# Side-chain substitutions in a minibinder against shikimate kinase

The target was shikimate kinase from Lentisphaerota.

Target sequence: MSIQNIVLIGMPGSGKSVLGKLLSSRLGKVFVDTDALVEAAAGLSIAAIFAEHGEAEFRRLESLQVQHCSERQGLVIATGGGIVLDPGNVTLLKKHGRLYYLQRELNLLARQGRPLSCSAAALMELFERRAPLYLKAADCLVDNNADIETALQQIMDDYRENTADQWPQS

Starting binder sequence: DNEWLEKQIEDMLKILKKNKDNSSIEYAFETLLEIIYDKEGYDNPFADELRDAIAEFLANGGKVDPEFIKALEEILEKIRSQ

Predicted structure:
């Protein structure tokens, strides 16, 4: 029972990075972002990796960073939205981590009041492909449709209840 | 802090100015659109502008034209003037 990592999964725009930074600050953990780790390892932006080396290389680098994170403890890990496409990534992340699926309604992801664009249609298609994978991977479902403090408290309560990990005293 | 967005736009411009006209550019920018949605909230107007520009590029069949490049350069200038 050595769960000491918090792993955030979910759709693009579900708040993984924002929530992850707040959680890490609140719990005295180190925040990492798998996309940032891929960029650091490659010495290239994500745009450059895809254009020069292709998607397969990005996914390979992504899986290597997941493997590296899976051997560490004391992390809050914000994952790329496609991390769940490889079940090996999920298995590795669960080694020392508890997976939180940040759920957000598609109308909130597509931000109300903006003109319709093809990016809204792309989000809908992506959701249809990925929602079953997020549901299968998650240890806990988190409602991120209200304020961010509510989601933070839900994760912190679940983590305290379901792990032996202690967060730092102030 | 828009440092990550700035880096992505700079590299997009480098790739586009190399006169690449293949499906790998279209695929790369489709995946980048997804990642920008993942990393940036809806309260960042520069991320909003970038997502819209990429989406329009993709809707136009991934055709690189001066207006797309100009749109990217304008977003970059706005970020740098912060």
């Amino acid at each position: 029972m050595s769960i000491q990592n918090i792993v955030l999964i979910g759709m693009p725009g579900s708040g993984k990075s924002v929530l992850g930074k707040l959680l890490s600050s609140r719990l005295g953990k180190v925040f990492v972002d798998t996309d940032a780790l891929v960029e650091a390892a490659a010495g290239l932006s994500i745009a450059a990796i895809f254009a020069e080396h292709g998607e397969a290389e990005f996914r390979r680098l992504e899986s290597l960073q997941v493997q590296h994170c899976s051997e560490r403890q004391g992390l809050v890990i914000a994952t790329g939205g496609g991390i769940v496409l490889d079940p090996g990534n999920v298995t590795l992340l669960k080694k020392h981590g508890r997976l939180y699926y940040l759920q957000r309604e598609l109308n909130l992801l597509a931000r109300q009041g903006r003109p319709l664009s093809c990016s809204a249609a792309a989000l809908m298609e992506l959701f249809e492909r990925r929602a079953p994978l997020y549901l299968k991977a998650a240890d806990c479902l988190v409602d991120n449709n209200a304020d961010i403090e509510t989601a933070l408290q839900q994760i912190m309560d679940d983590y305290r209840e379901n792990t032996a990990d202690q967060w730092p005293q102030s | 802090d828009n440092e990550w967005l700035e880096k992505q736009i700079e590299d997009m411009l480098k790739i586009l100015k190399k006169n690449k006209d293949n499906s790998s550019i279209e695929y790369a920018f489709e995946t980048l659109l997804e990642i920008i949605y993942d990393k940036e909230g809806y309260d960042n107007p520069f991320a909003d502008e970038l997502r819209d520009a990429i989406a329009e590029f993709l809707a136009n069949g991934g055709k690189v034209d001066p207006e797309f490049i100009k749109a990217l350069e304008e977003i970059l200038e706005k970020i740098r003037s912060q």

Every structure and binding outcome described here was predicted by computation rather than measured.

## 1. I15V/Y42E/A55T

Following I15V/Y42E/A55T, the complex showed essentially unchanged predicted binding. Binder V15 still lay against target A51, and T55 reached target A122 as well as S119. In the binder's loop, Y42 had rested on target L109 and R111, whereas E42 made only a backbone hydrogen bond to R111. The binder also shifted, and gains and losses may have cancelled. The starting sequence remained the working design.

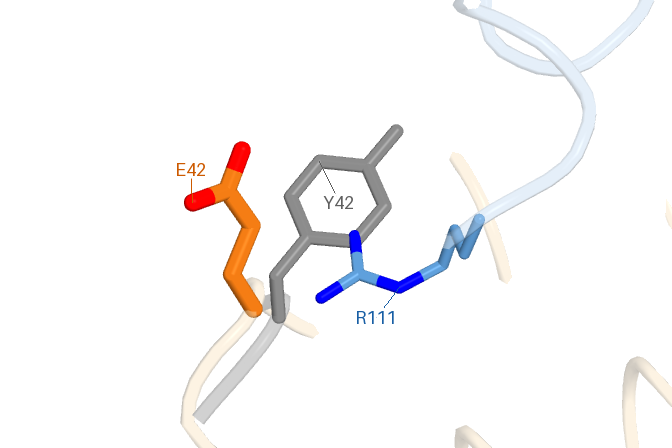
Y42E beside target R111, with the old binder laid onto the new pose, the old side chain gray, the new one orange and the target blue. Each close-up shows one of several predicted models, with close polar atoms joined by dashes; the discussion ignores those that don't recur across predictions.

## 2. K7E/I35K/A55G

Swapped into the working design, K7E/I35K/A55G did not appreciably alter modelled binding. Binder position 35, in helix 2, exchanged packing against target I46 for a salt bridge with target D35. Possibly offsetting this, binder E7 lost its hold on target S45, and G55 only grazed target C118 and S119. The mutations were not retained.

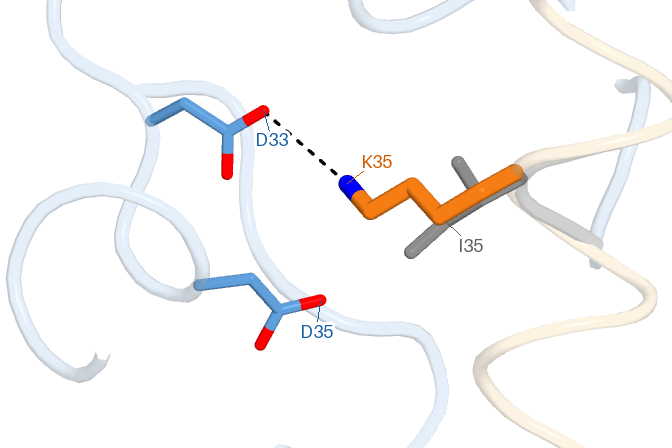
I35K near target D33 and D35, with the old binder superposed on the new pose.

## 3. Y37L

Under Y37L, interaction with the target was predicted to be largely unaffected. Binder Y37 had contacted target P12, S119 and L123 and formed hydrogen bonds with G13 and S119; leucine kept only P12. The tyrosine's additional contacts therefore seemed to contribute little net benefit, although it stayed in the working design.

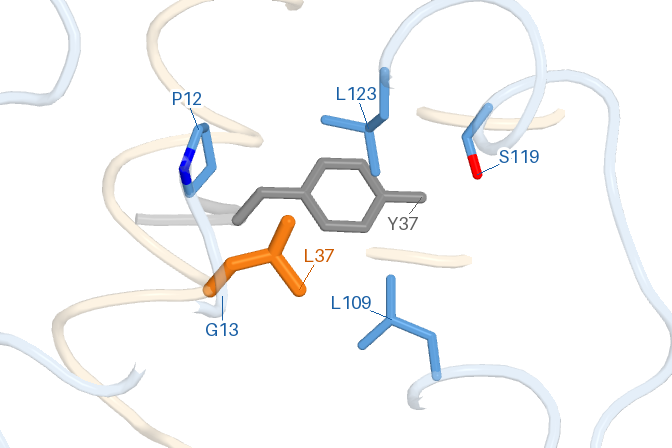
Y37L among target P12, G13, L109, S119 and L123.

## 4. Y27F/Y42W

After Y27F/Y42W, computed binding stayed about level. Without its hydroxyl, binder residue 27 lost a hydrogen bond to target E55. The larger W42 spread across target G13, R104, L109 and Q112 but gave up the hydrogen bond to the L109 backbone. Broader packing may merely have replaced the polar contacts, and the candidate was set aside.

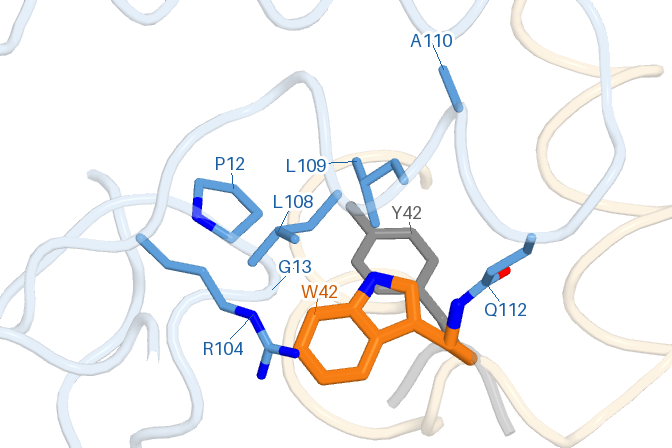
Y42W with nearby target residues, including G13, R104, L109 and Q112.

## 5. D48K

Introduced into the working design, D48K made little difference to predicted binding. This charge reversal in binder helix 3 removed salt bridges to target R111 and R114, and binder D52 also lost its bridge to R114. Such pairs may have been worth little because water competes for charged groups. D48 was kept.

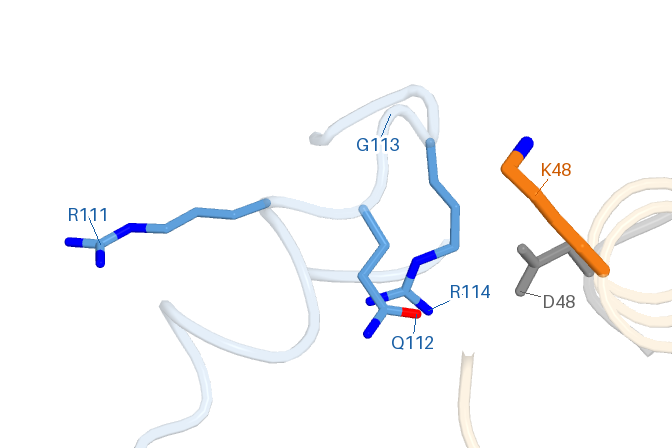
D48K alongside target R111, Q112, G113 and R114.

## 6. A28Q

With A28Q, the interaction was predicted to be disfavoured. Binder A28 had sat against the ring of target F50, where a polar amide might be poorly accommodated. The candidate could not be placed reliably on the target, leaving that explanation tentative, and it was discarded.

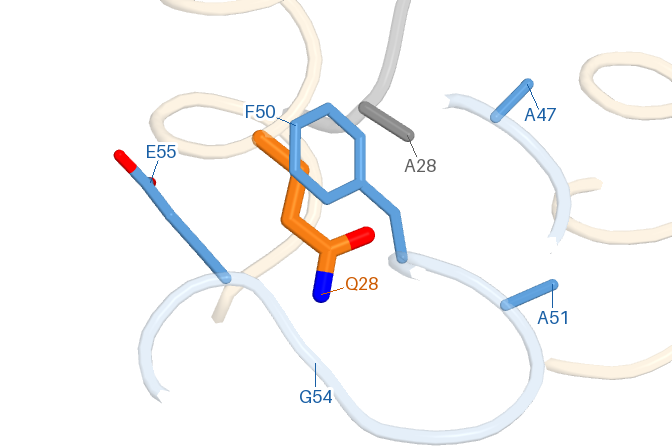
A28Q near target A47, F50, A51, G54 and E55.

## 7. D11N/A28M

Following D11N/A28M, the complex showed greatly improved predicted binding. In helix 1, binder residue 11 traded a hydrogen bond to target S45 for packing against target A47, A48 and A51. Binder M28 kept the contact with target F50 and extended to E55.

A neutral amide plausibly suited the alanine-rich surface better than a carboxylate, while flexible, nonpolar methionine could mould itself to the aromatic ring. Neither mutation was tested alone, so the credit belonged to the pair. Both entered the working design.

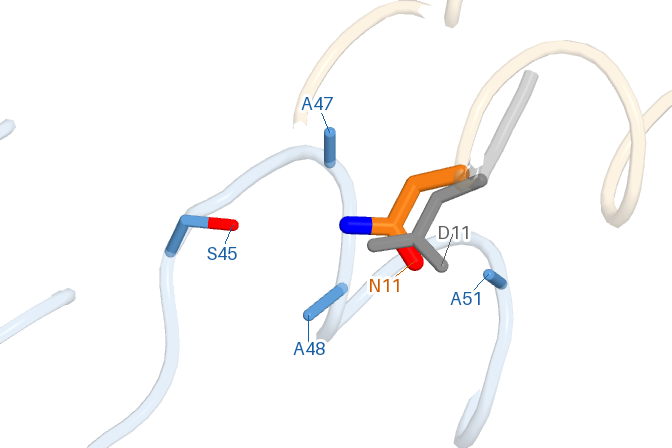
D11N beside target S45, A47, A48 and A51, with the old binder overlaid on the new pose.

## 8. I15V

Placed in the new working design, I15V severely impaired modelled binding. Valine still touched target F50 and A51, although binder N11 lost contact with A51, so the contacts hardly explained the size of the drop. The same mutation had been tolerated within candidate 1, suggesting that isoleucine's extra carbon mattered more once this position lay against F50. I15 was retained.

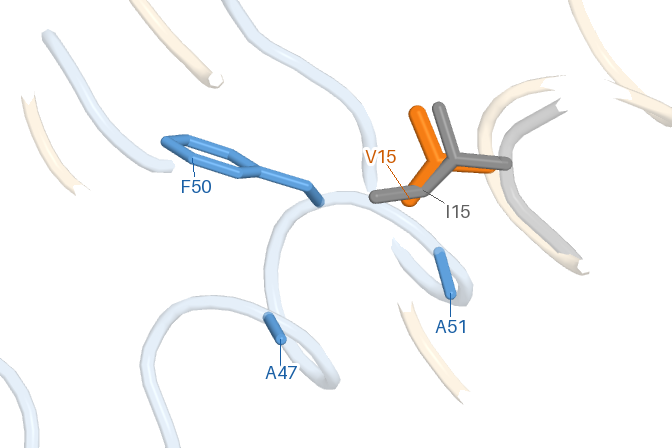
I15V facing target A47, F50 and A51.

## 9. M28F

Under M28F, the computed interaction was strongly disfavoured. The new ring contacted target I46, A47 and F50 but no longer E55. Meanwhile, binder T31 lost target F50 and binder L32 lost target I46. A rigid ring probably displaced neighbours that methionine had accommodated, and M28 stayed.

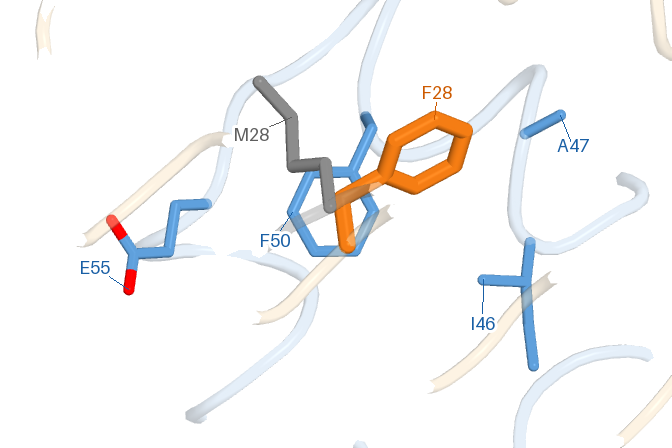
M28F among target I46, A47, F50 and E55.

## 10. S24E/Y42E

After S24E/Y42E, predicted binding was much the same. Binder S24 had formed a hydrogen bond with target E55; glutamate bonded to that residue's backbone but brought like charges together, perhaps cancelling any benefit. Binder residue 42 lost its packing against target R111, again suggesting a permissive loop position. Neither mutation was adopted.

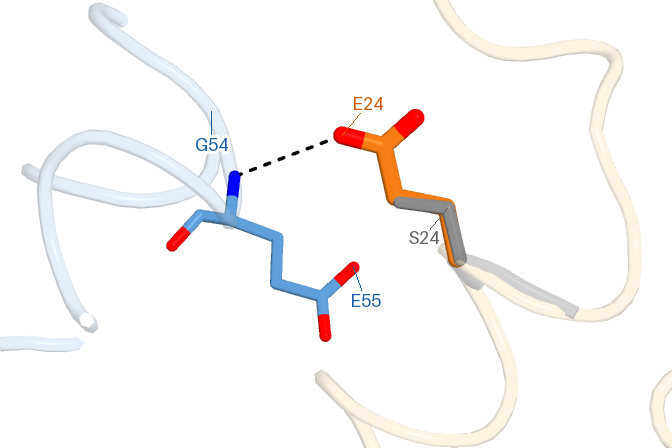
S24E next to target G54 and E55.

## 11. I15Y/E34N

Swapped into the working design, I15Y/E34N sharply weakened predicted binding. Binder N34 gained a hydrogen bond to target K16 but lacked glutamate's salt bridge to target R130 and hydrogen bond to the G81 backbone. Binder Y15 remained on target F50 and A51, though the pose shifted. Either the lost charge or the added bulk could have been responsible, and both mutations were dropped.

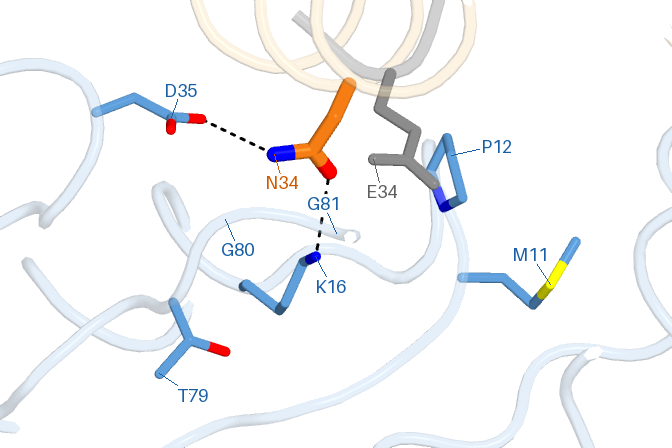
E34N with surrounding target residues, including P12, K16, D35 and G81.

## 12. L32P

With L32P, the interaction was predicted to be heavily disfavoured. Binder L32 had covered the hydrophobic patch formed by target I46, A47 and F50, and no dependable pose emerged for its replacement. Proline, which lacks a backbone amide hydrogen, probably disturbed helix 2 as well as shrinking that packing surface. Leucine was kept.

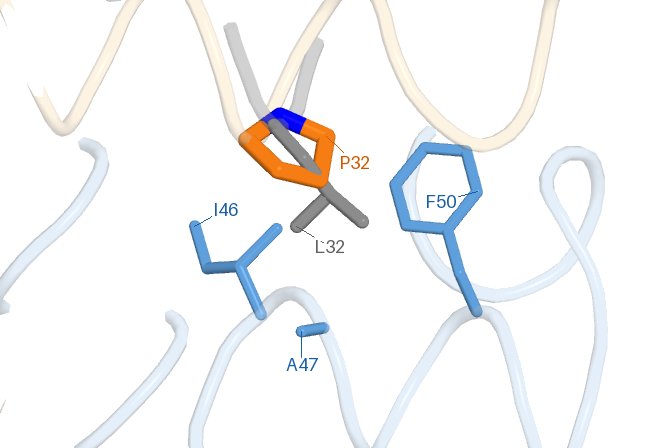
L32P opposite target I46, A47 and F50.

## 13. L33F

Following L33F, the complex showed improved predicted binding. Binder L33 had made no persistent contact with the target, whereas phenylalanine reached target S119 and A122. Binder D38 also gained packing against target P12 and a hydrogen bond to the G13 backbone. The ring apparently filled unused space, and the mutation was carried forward.

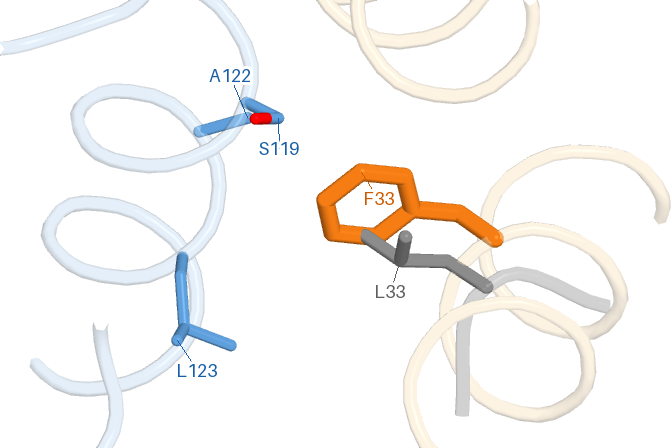
L33F beside target S119, A122 and L123.

## 14. L32A/E34V/D52N

Introduced into this working design, L32A/E34V/D52N greatly impaired computed binding. Previously, binder L32 had covered target I46, A47 and F50, E34 had paired with target R130, and D52 had formed hydrogen bonds with target S119. Loss of hydrophobic bulk or of charge was a plausible cause, but without a reliable pose the contacts offered no answer. The candidate was rejected.

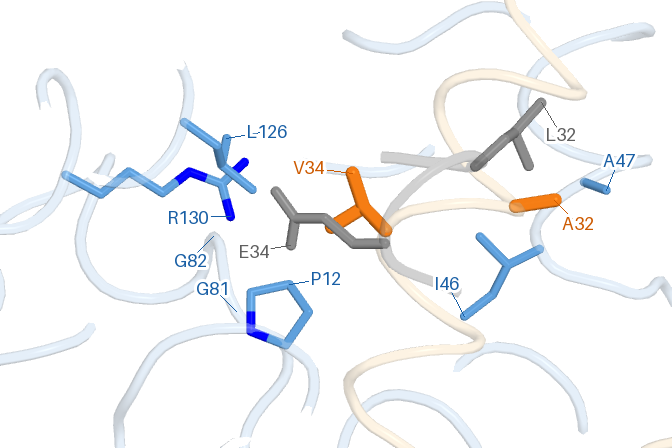
E34V and L32A with target residues including P12, I46, A47, L126 and R130.

## 15. I15W/E34D/D52N

Under I15W/E34D/D52N, the modelled interaction was strongly disfavoured. No trustworthy pose was obtained here either. Tryptophan may have crowded target F50 and A51, the shorter aspartate may have fallen short of target R130, or asparagine may have bonded less well to target S119. These possibilities could not be separated, and the working design stood.

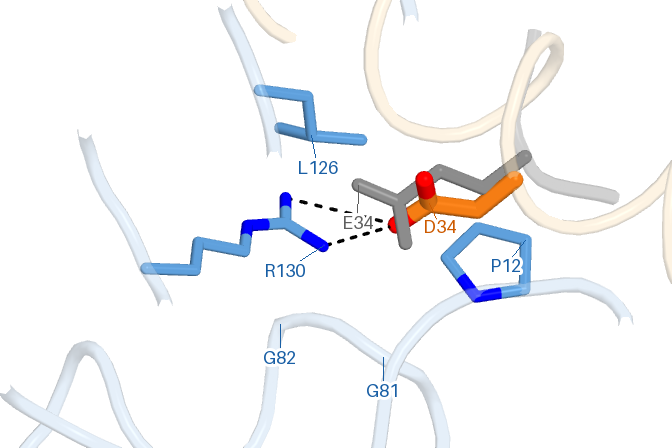
E34D near target P12, G81, G82, L126 and R130.

## 16. Y37M/D52E/A59L

Following Y37M/D52E/A59L, predicted binding improved. Binder D52 had bonded only to target S119; the longer glutamate added a salt bridge to target R114 and hydrogen bonds to S117 and the C118 backbone. Binder L59 lay against target C118, A121 and A122, where alanine had made no lasting contact. Binder M37 kept only target L123 of the tyrosine's partners.

Greater reach from helix 3 plausibly outweighed the contacts surrendered, although no single mutation was isolated. All three joined the working design.

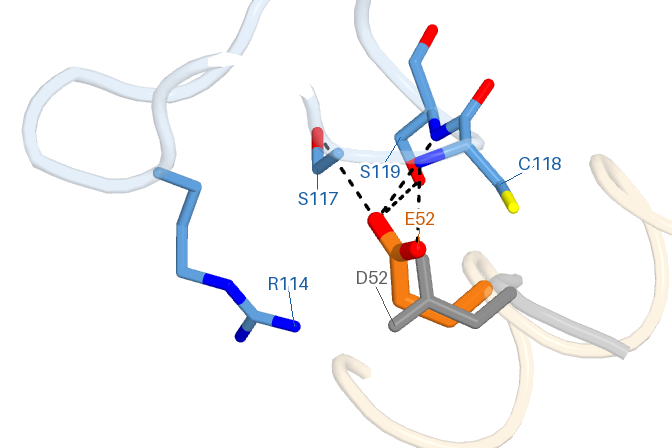
D52E alongside target R114, S117, C118 and S119.

## 17. S24I/L32F/I35V

Swapped into the working design, S24I/L32F/I35V severely reduced predicted binding. Binder I24 could not reproduce serine's hydrogen bond to target E55. Binder F32 kept target A47 and F50 but lost I46, which the shortened V35 now only brushed. Poorer coverage of I46 and the missing hydrogen bond may both have contributed, and the mutations were discarded.

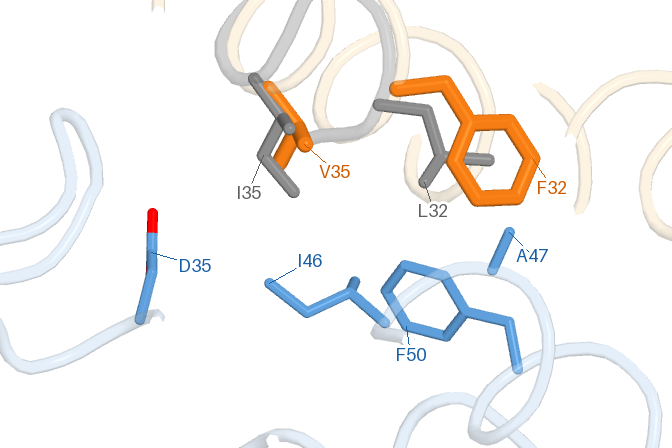
L32F and I35V near target D35, I46, A47 and F50.

## The final design and the target's preferences

The best design was candidate 16, which carried D11N/A28M/L33F/Y37M/D52E/A59L. Its interface was modelled with confidence, and it was predicted to bind far better than the starting binder.

Final sequence: DNEWLEKQIENMLKILKKNKDNSSIEYMFETLFEIIMDKEGYDNPFADELREAIAEFLLNGGKVDPEFIKALEEILEKIRSQ

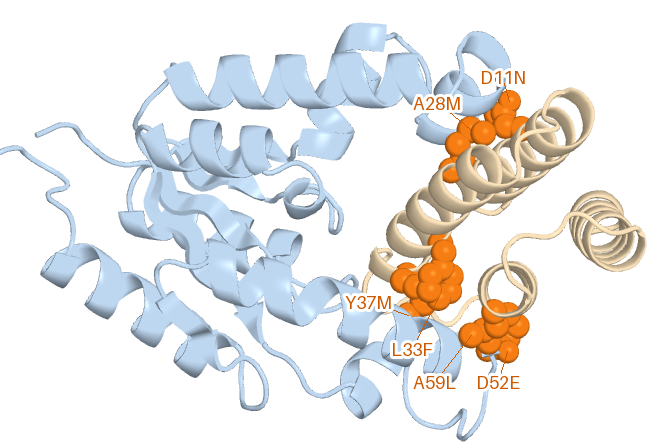
The final complex, with the target pale blue, the binder pale orange and side chains that differ from the start shown as orange spheres.

The predictions favoured a closely fitted, mostly nonpolar surface against target I46, A47, F50 and A51. On the binder, this meant isoleucine at 15, flexible methionine at 28 together with neutral asparagine at 11, and leucine at 32. Shape appeared to matter as much as hydrophobicity, since both trimming I15 and making M28 aromatic were very costly in that arrangement.

Around target residues 117 to 123, the predictions favoured longer binder side chains: an aromatic ring at 33 and, as a group with M37, glutamate at 52 and leucine at 59. They also supported keeping binder E34 opposite target R130, although it was only ever replaced alongside other mutations. Binder positions 37, 42 and 48 were more forgiving, despite their initial contacts.

The changes to avoid, on these predictions, were glutamine or phenylalanine at binder position 28, proline at 32, and valine at 15 once N11 and M28 were present. Evidence from combined mutations also argued, less directly, against aromatic residues at 15 and against either shrinking or enlarging L32.